Editing a minibinder against a GyrI-like domain

The target is a GyrI-like small molecule binding domain-containing protein from Actinomycetes, and the binder is a minibinder of 88 residues.

Target sequence: MTNIQPATDAKSAEWLLQPGADWWHLVRYGPPGFDVYVRIAFPEDDEEEDTVRAALVTLASHTSTPDRGNVAVWEGWNGHPNPPSAPRLEIPNRKMLLFAGPLEMLRDAPAQAWGETSGIHVPPHLVWPADQGWCLACEVDEEIEFTVGCSDRVAHALASAFPGRVRRVRYGEEAPLYRDEVDAPLNDAGSRSTEEVIYLPLPRGIHGGAPRATEEA

Starting binder sequence: SPDDNLQLFLRVRIVVPVEYKGQQVRSAKLRRRILELAKRFVYAVYAELVGKYDDAYELIEAIMKELRKRLGNVPVYIEIEPVWRRVQ

Modelled complex:
């Protein structure tokens, strides 16, 4: 039995929904109000999930509540027919499912507990301890770096853990998002759908009558 | 026909859009990962159901019903149609 559970309600996340907060800044930077914000770079050959996990190892020793962590995961990874009942954090364009447990367990991608056959490793998208001493934000589309809002002491610890990969930023400043921006301009997102066609053989003798209207998944 | 090199296939078109039901999926890398997830479900559901129907449209309907259930809120569109293809 895992120690990761659906949250009992959304109250642990209410501090994230501050009046006037911009949703894009919320999912990329966490809530405003920390003394320091840093962005931590993924290595080019990574495994973005490995860097988030490593950051959470460092962060777990910088809280008075390491056994009471919170995580939000974008609902778009909910590819299981019977997902655990979890309350939602209603962020525009990024509805999230809420889970709770020791920070040690949250590092292992709680979304995979529902998608047992998916094989996709999904990092948590927002993570914070109950004492709210820091908040890690790794937005769903981030390919280059992610954010931690924290104290100066925690920022120093992160810089030591990730030499040459940590930069101090202002809350909500413009930051890089995609590695392949030359091949996929941001403003042309609608024309850049990803698609594939596959062919599956049918048994000989099956009836192949006229097509019916197709339903969307 | 015994001399016919035609076989019926399901042509499955899988699309991961950049915008889906008020949510955005702008990363090309993320869309590819979602596409691979959707393909895994298509293959699994097809394998489970293909021998259980003698009409292609009944099979398609069953596949789509199961896919909607398994995919949930995953931002993907799936279209399936029968097509004849030449085989050896």
């Amino acid at each position: 039995m895992t120690n990761i559970q659906p949250a009992t309600d959304a109250k642990s996340a209410e501090w994230l929904l501050q009046p006037g907060a911009d949703w894009w800044h919320l999912v990329r930077y966490g809530p405003p109000g920390f003394d320091v914000y840093v962005r931590i770079a993924f290595p080019e050959d990574d495994e973005e999930e490995d860097t988030v996990r490593a950051a959470l190892v460092t962060l777990a020793s910088h809280t008075s509540t390491p056994d009471r962590g919170n995580v939000a995961v974008w609902e778009g990874w909910n590819g299981h027919p019977n997902p655990p009942s979890a309350p939602r954090l209603e962020i525009p364009n990024r509805k999230m499912l809420l889970f709770a447990g020791p920070l040690e367990m949250l590092r292992d991608a709680p979304a995979q507990a529902w998608g047992e056959t998916s094989g996709i490793h999904v990092p948590p998208h927002l993570v914070w301890p109950a004492d709210q001493g820091w908040c890690l934000a790794c937005e769903v589309d981030e390919e280059i770096e992610f954010t931690v809002g924290c104290s100066d002491r925690v920022a120093h610890a992160l810089a030591s853990a990730f030499p040459g990969r940590v930069r101090r930023v202002r809350y909500g400043e413009e930051a890089p998002l995609y590695r392949d921006e030359v091949d996929a301009p941001l403003n042309d997102a609608g024309s850049r759908s990803t698609e594939e066609v596959i062919y599956l053989p049918l048994p000989r003798g099956i009836h192949g009558g006229a097509p019916r209207a197709t339903e969307e998944a | 026909s015994p001399d016919d090199n035609l076989q019926l296939f399901l042509r499955v078109r899988i699309v991961v859009p950049v915008e889906y039901k008020g949510q955005q999926v702008r990363s090309a890398k993320l869309r590819r990962r979602i596409l691979e997830l959707a393909k895994r479900f298509v293959y699994a559901v097809y394998a489970e159901l293909v021998g259980k129907y003698d009409d292609a449209y009944e099979l398609i309907e069953a596949i789509m019903k199961e896919l909607r259930k398994r995919l949930g809120n995953v931002p993907v569109y799936i279209e399936i149609e029968p097509v004849w293809r030449r085989v050896q």

All the structures here are computed models, and every statement about binding is a computed prediction, not something measured in a laboratory.

The site on the target has several parts. One is a strand running from E195 to P201, with loop residues L202 to R204 after it. Beside it are two exposed tryptophans, W74 and W77, with E75 between them. Around these lie an acidic loop (D46 to E49), a basic spot at R94, and loops that carry E143, Y178 and H207.

The starting binder meets this site mainly with its first strand and first helix. Strand 1 (L6 to V16) pairs with the target strand backbone to backbone, while L8, L10 and V12 pack on L202, L200 and I198. R13 forms a salt bridge with the target's E195. In helix 1, L30 packs on W74 and W77, and K39 forms a salt bridge with E196. The loop before that helix, around Q23 to S27, reaches W74, R94 and E143.

Each step below applies one or two edits to the template, which is the best design so far. The starting binder is the first template. Try to answer each question before reading the result.

Step 1. What would you expect if Q23R + Q24H were applied to the binder and then tested against the target? Both residues sit in the loop before helix 1. Q23 hydrogen-bonds to the target's W74 and E75, and Q24 uses its backbone to hydrogen-bond to R94.

Result: Expect roughly unchanged binding, so the template stays as it is. R23 now forms a salt bridge with E75 but no longer bonds to W74, and H24 keeps the backbone bond to R94. The gain in charge pairing may simply offset the lost hydrogen bond.

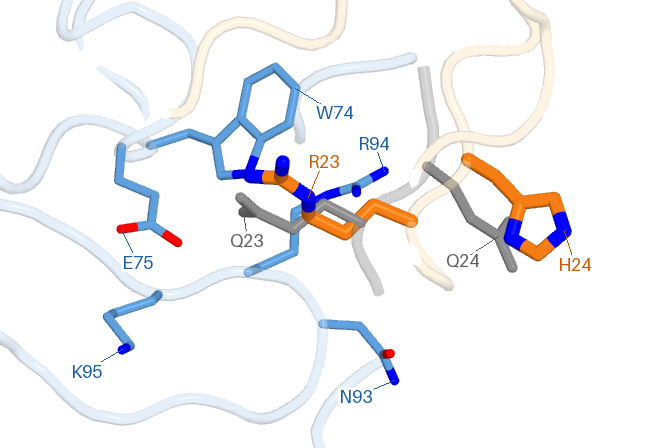
Close-up of Q23R and Q24H, with the old side chains in gray, the new ones in orange, and the target's W74, E75, N93, R94 and K95 in blue. Here and below, any dashes link polar atoms that lie close in one sampled model; some don't hold up in repeat predictions, and the text doesn't count them.

Step 2. Would the Y46F variant bind the target better or worse than the template? Y46 is on helix 1. Its ring packs on the target's L200 and P201, and its side chain hydrogen-bonds to the backbone of P201.

Result: Neither; predicted binding is about the same, and the template is unchanged. F46 still packs on L200 and now reaches L202, but the bond to P201 is gone. The ring's greasy contact probably makes up for the missing hydroxyl here.

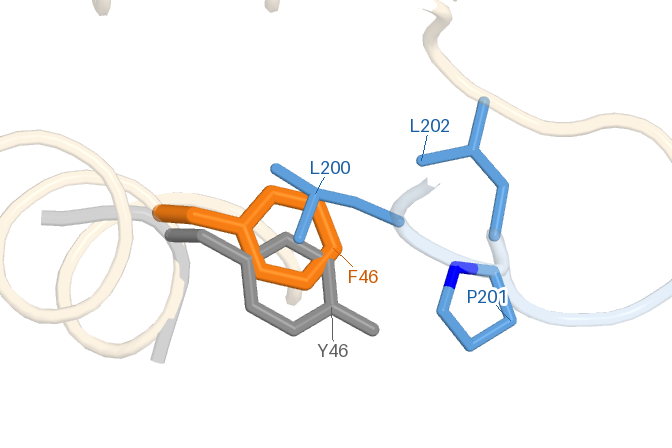
Close-up of Y46F with the target's L200, P201 and L202.

Step 3. What is the expected binding outcome of Q23E + Y57D relative to the template? Q23 is the loop residue from step 1, bonded to W74 and E75. Y57 is at the start of helix 2 and has only marginal contact with the target's G208 and R212.

Result: Likely improved relative to the template, so both edits are carried forward. E23 keeps its hydrogen bond to W74 and packs on N93, although it now sits near the like charge of E75. D57 has no steady contact. The basic R94 nearby may help offset the repulsion from E75, but the two edits came together and neither can be given the credit alone.

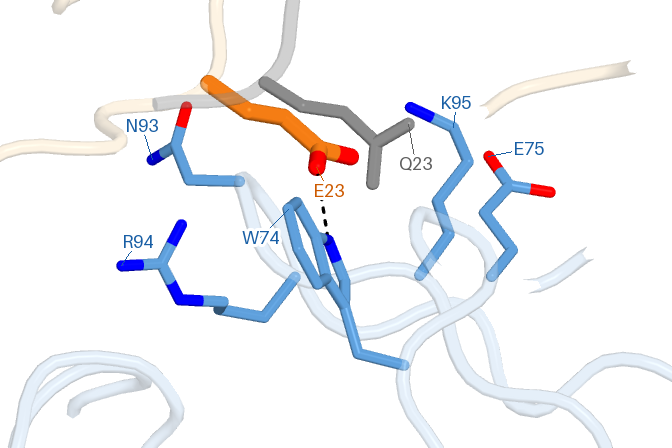
Close-up of Q23E with the target's W74, E75, N93, R94 and K95.

Step 4. How would D55Y + L71W change the interaction with the target? D55, in the loop between the helices, lightly meets I206 and H207. L71, near the end of helix 2, lightly meets N78 and G79.

Result: It is predicted to weaken it greatly, and the template stays. Y55 does gain packing on H207, A210 and P211, while W71 still makes only slight contact, now with N78, H80 and P81. Contacts are also lost elsewhere, including L6 on P211 and R33 on H121. The added bulk may disturb the fit, but the pair hides which edit matters more.

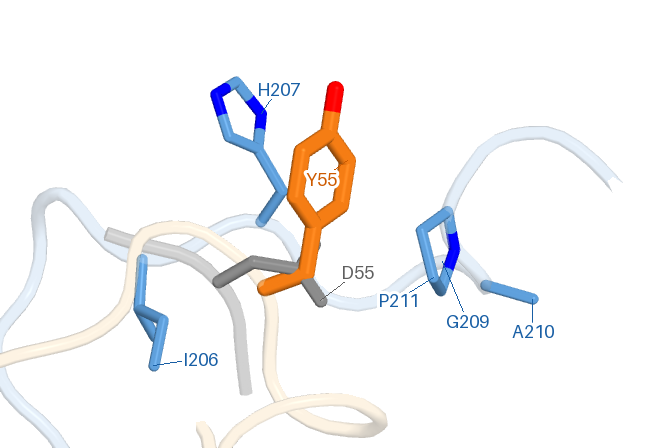
Close-up of D55Y with the target's I206, H207, G209, A210 and P211.

Step 5. What would you expect if F41N were applied to the binder and then tested against the target? F41 is on helix 1, where its ring has light contact with G79 and H80.

Result: Expect much weaker binding; the template is kept. N41 has no steady contact, and its neighbor L37 loses its packing on W77 and T117. A likely reason is that a small polar side chain cannot replace the greasy surface of the phenylalanine.

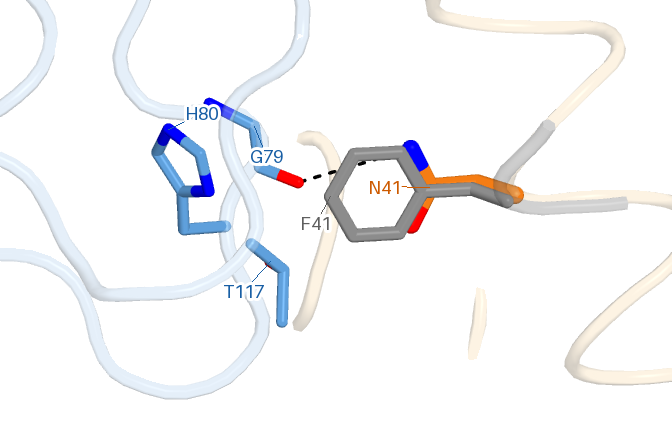
Close-up of F41N with the target's G79, H80 and T117.

Step 6. Would the R11Y + R70E variant bind the target better or worse than the template? R11, on strand 1, packs on V197 and Y199. R70, on helix 2, packs on P81 and pairs backbone to backbone with H80.

Result: Worse; predicted binding drops sharply, and the template stands. Y11 still packs on V197 and Y199, but E70 keeps only slight contact with G79 and H80. Both edits remove a positive charge from a binder that faces many acidic target residues, which may be part of the cost. The shares of the two cannot be separated.

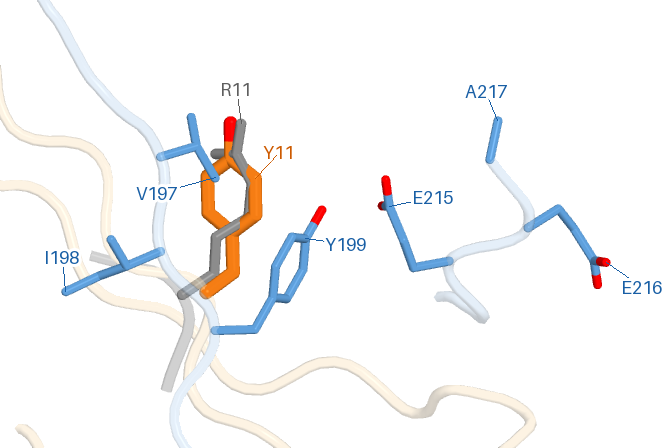
Close-up of R11Y with target residues including V197, I198, Y199, E215 and E216.

Step 7. What is the expected binding outcome of L6F + E81Q relative to the template? L6 opens strand 1, with a backbone hydrogen bond to R204 and side-chain packing on P211. E81, at the start of strand 2, has no steady contact.

Result: Likely impaired relative to the template, which does not change. F6 loses both the bond to R204 and the packing on P211, and Q81 remains without contact. The bulkier ring may not suit the edge of the strand, though the partner edit leaves some doubt.

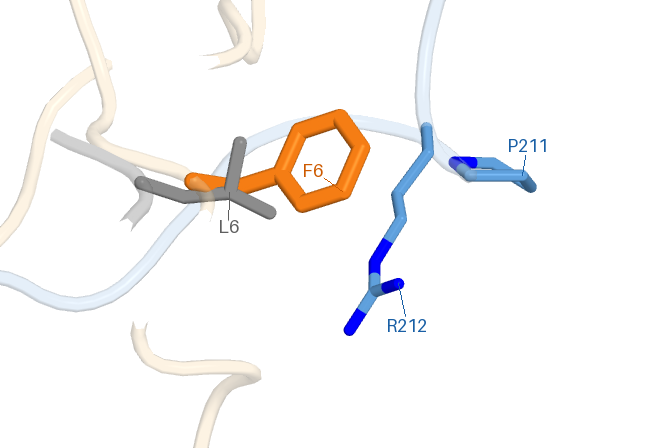
Close-up of L6F with the target's P211 and R212.

Step 8. How would L71Y change the interaction with the target? This is the helix 2 leucine from step 4, in light contact with N78 and G79.

Result: It is expected to weaken it greatly, so L71 stays. Y71 makes no steady contact, and contacts by A28, R33 and L37 disappear elsewhere. Together with step 4, this suggests that a large aromatic side chain is poorly suited to this position, even though the leucine itself touches little.

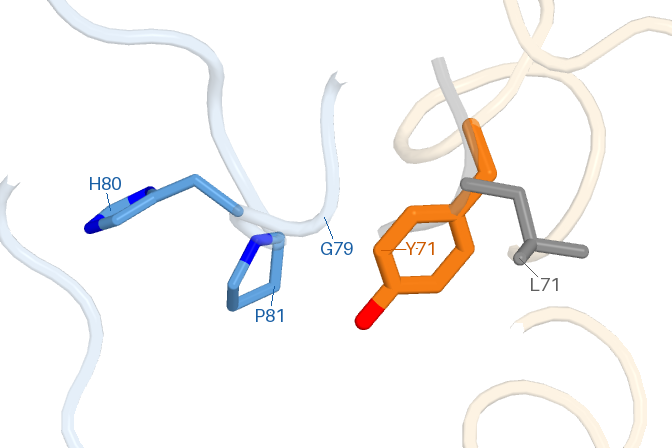
Close-up of L71Y with the target's G79, H80 and P81.

Step 9. What would you expect if R40P + Y46F were applied to the binder and then tested against the target? Both are on helix 1. R40 hydrogen-bonds through its side chain to the backbone of S118 and packs on I120, while Y46 has the contacts described in step 2.

Result: Expect weaker binding; the template is unchanged. P40 has no steady contact, and F46 again packs on L200 and L202 without the bond to P201. Proline is also known to disrupt helices, so R40P is a plausible source of harm, but Y46F may contribute.

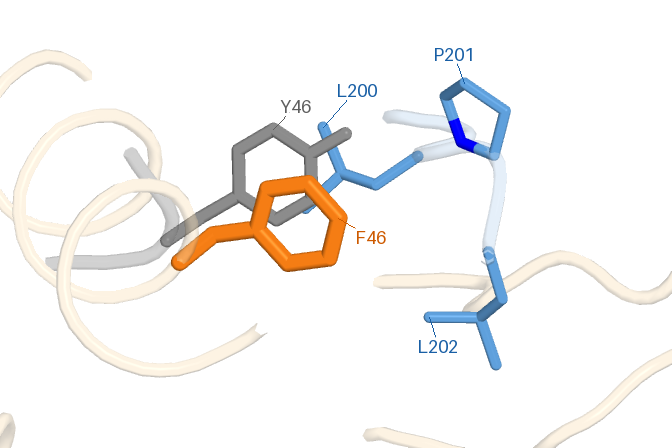
Close-up of Y46F with the target's L200, P201 and L202.

Step 10. Would the V25L variant bind the target better or worse than the template? V25 is in the loop before helix 1 and packs on W74.

Result: Better; predicted binding improves, and V25L joins the template. L25 still packs on W74, E23 now packs there too, and K29 gains a salt bridge with E49. Some packing by L6, R33 and L37 is lost. Leucine's larger greasy side chain probably covers the tryptophan more fully.

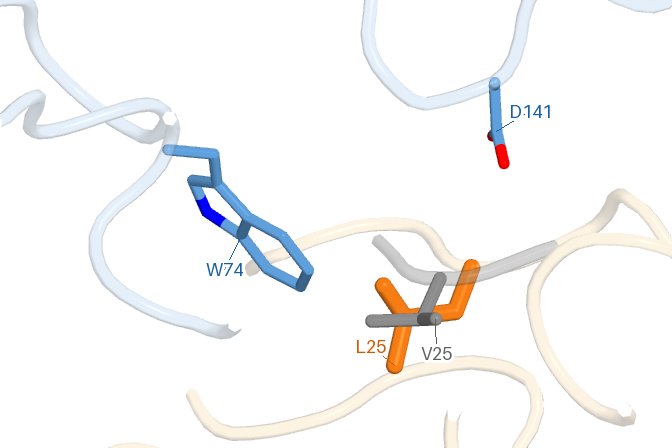
Close-up of V25L with the target's W74 and D141.

Step 11. What is the expected binding outcome of Y46F relative to the template? The edit from step 2 returns, now on a template that carries Q23E, Y57D and V25L. Y46 has the same contacts as before.

Result: Likely far worse than the template, so Y46 is kept. F46 makes the same swap, gaining L202 and losing P201 with its hydrogen bond. R33 also loses its bond to the backbone of E47. The hydroxyl may matter more in this background, but the contacts don't fully explain why the same edit was neutral earlier.

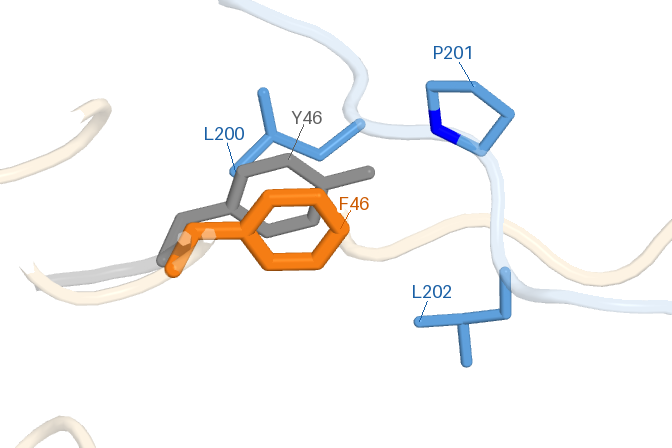
Close-up of Y46F with the target's L200, P201 and L202.

Step 12. How would A44K + D54T change the interaction with the target? A44, on helix 1, has no steady contact. D54, in the loop after that helix, pairs backbone to backbone with H207.

Result: It is predicted to weaken it, and neither edit is kept. K44 forms a new salt bridge with E116, and T54 keeps the pairing with H207. The contacts look no poorer, so they don't explain the drop.

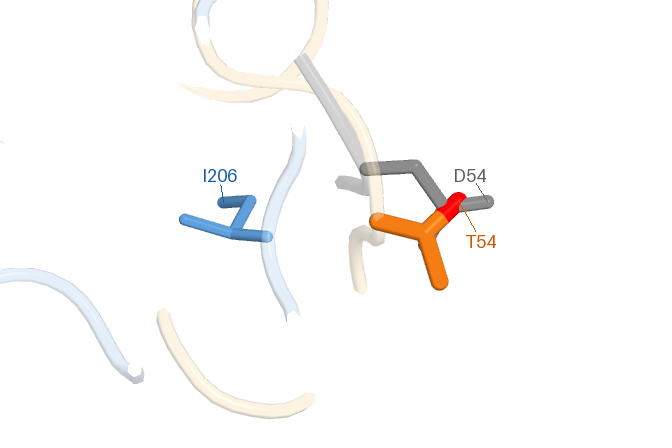
Close-up of D54T with the target's I206.

Step 13. What would you expect if G72L were applied to the binder and then tested against the target? G72 is in the loop after helix 2 and has no steady contact.

Result: Expect weaker binding; the glycine stays. L72 touches nothing either, and the one notable change is a new hydrogen bond from R11 to Y199. Glycine allows backbone shapes that leucine does not, so the cost may lie in the binder's own fold.

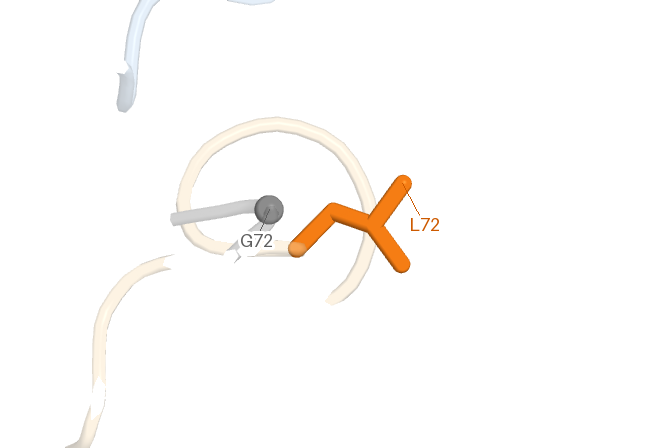
Close-up of G72L, with no target residue close enough to be drawn.

Step 14. Would the L8M + R70Y variant bind the target better or worse than the template? L8, on strand 1, pairs backbone to backbone with L202 and packs on L202 and I206. R70, on helix 2, lightly meets G79, H80 and P81.

Result: Worse; predicted binding drops sharply, and the template holds. M8 keeps its contacts and adds G209, and Y70 pairs with H80 and packs on it. The visible contacts increase, so they don't account for the loss. R70 has now been replaced in two pairs, both far worse, but never alone.

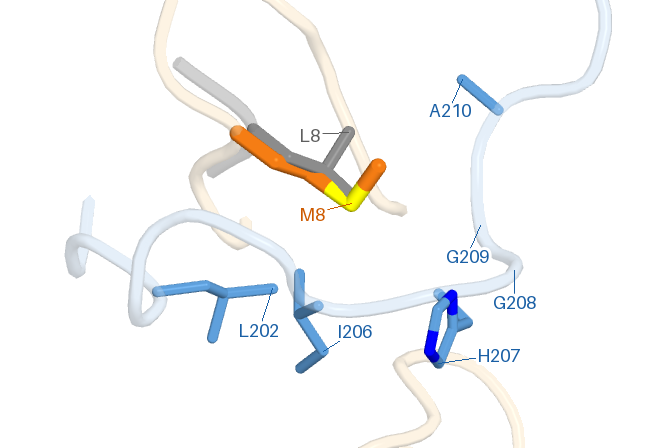
Close-up of L8M with target residues including L202, I206, H207 and G209.

Step 15. What is the expected binding outcome of A44K + G72L relative to the template? Both have been seen before, in different company, and neither original residue has steady contact with the target.

Result: Likely far worse than the template, which stays the same. K44 again reaches E116, and L72 again touches nothing. Meanwhile, E23 loses its hold on W74, and Q24 loses its backbone bond to R94. G72L was harmful alone, so it probably contributes, and the new salt bridge does not rescue the pair.

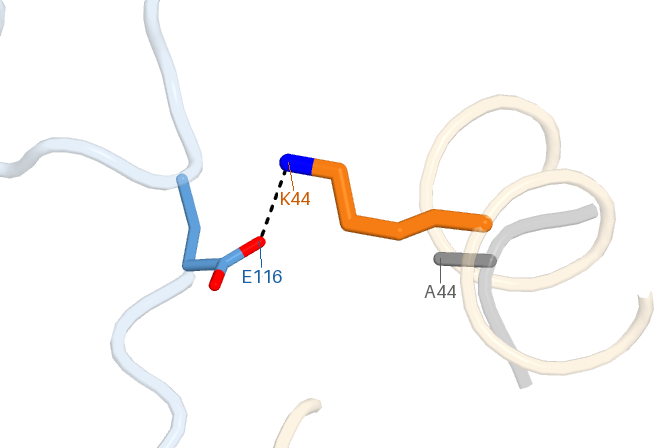
Close-up of A44K with the target's E116.

Step 16. How would D3Y change the interaction with the target? D3 is in the loop at the start of the chain and has no steady contact.

Result: It is expected to weaken it, so D3 stays. Y3 makes no contact, while D4 loses its backbone bond to R204 and R33 loses its bond to the backbone of E47. Swapping a small charged residue for a large aromatic one may disturb its neighbor, but the contacts don't settle the cause.

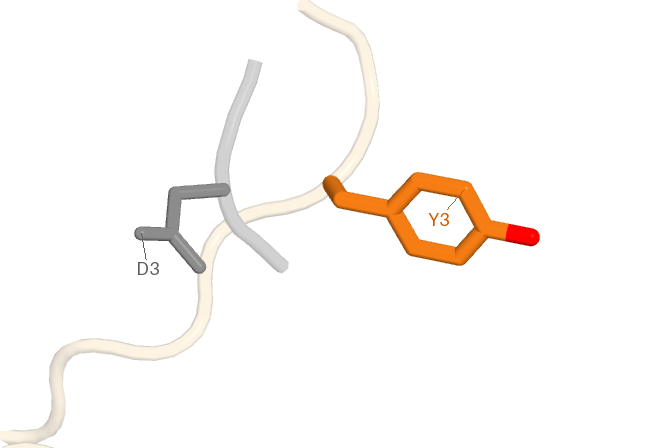
Close-up of D3Y, with no target residue close enough to be drawn.

Step 17. What would you expect if K29R were applied to the binder and then tested against the target? K29, early in helix 1, hydrogen-bonds through its side chain to the backbones of D46 and E47, packs on E47, and forms a salt bridge with E49.

Result: Expect much weaker binding; the lysine is kept. R29 has a salt bridge with E48 in place of all those contacts, and S27 and A28 lose backbone bonds to D141 and E143. The charge is the same, so the arginine's different size and shape probably matter.

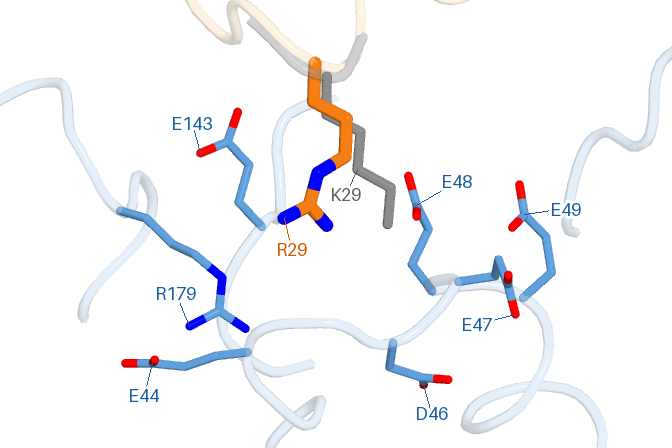
Close-up of K29R with target residues including D46, E47, E48 and E49.

Step 18. Would the R33S + V83I variant bind the target better or worse than the template? R33, on helix 1, hydrogen-bonds through its side chain to the backbone of E47, forms a salt bridge with E49, and packs on W77. V83, on strand 2, packs on Y199.

Result: Worse; predicted binding drops sharply, and the template is unchanged. S33 keeps only the packing on W77, while I83 adds A213 and E215 to Y199. K29 also loses much of its grip on the acidic loop. Losing a positive charge beside E49 is a likely cause, though V83I was not tested alone.

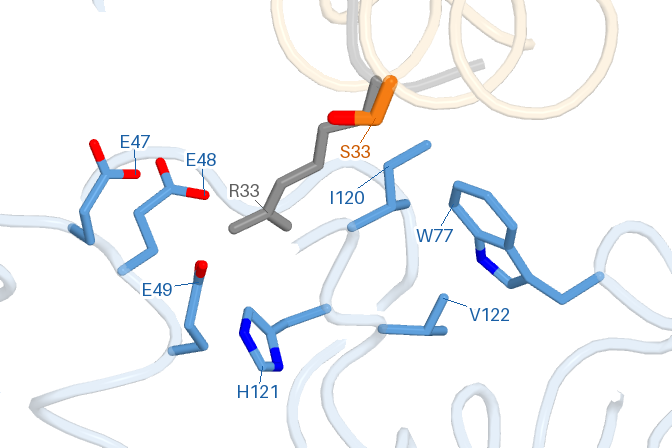
Close-up of R33S with target residues including E47, E49, W77 and H121.

The best design is therefore the starting binder with Q23E, Y57D and V25L, and it is predicted to bind far better than the start.

Final binder sequence: SPDDNLQLFLRVRIVVPVEYKGEQLRSAKLRRRILELAKRFVYAVYAELVGKYDDADELIEAIMKELRKRLGNVPVYIEIEPVWRRVQ

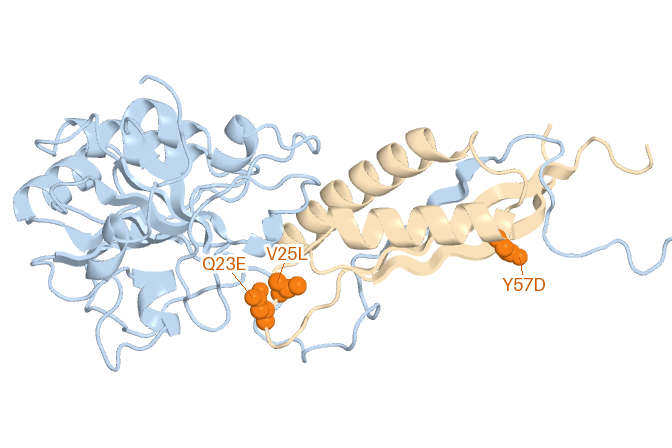
The whole final complex, with the target in pale blue, the binder in pale orange, and the side chains that differ from the start as orange spheres.

What does this target want from a binder? The predictions favor a strand that pairs with E195 to L202, with greasy side chains at L8, L10 and V12 and a positive one at R13 to meet E195. At position 6 they favor leucine over phenylalanine, with some doubt because that edit had a partner.

The two tryptophans call for greasy cover. Leucine at 25 is favored over valine, and L30 and I34 pack on the same patch. At position 23, glutamate appears in the better design, where it reaches W74 and forms a salt bridge with R94, whereas arginine made no clear difference. Its share of the gain remains uncertain because Y57D came with it.

The acidic loop calls for positive charge in the right shape. Lysine is clearly favored over arginine at 29, and R33 appears valuable. Y46 is the safer choice in the final background, and F41 should stay aromatic rather than become asparagine.

Finally, the predictions advise caution where little seems to happen. Edits at D3, L71 and G72 were costly although those residues barely meet the target, and new contacts at 44, 55 and 70 came with losses. A new contact is worth having only if the rest of the interface, and the binder's own fold, can keep its place.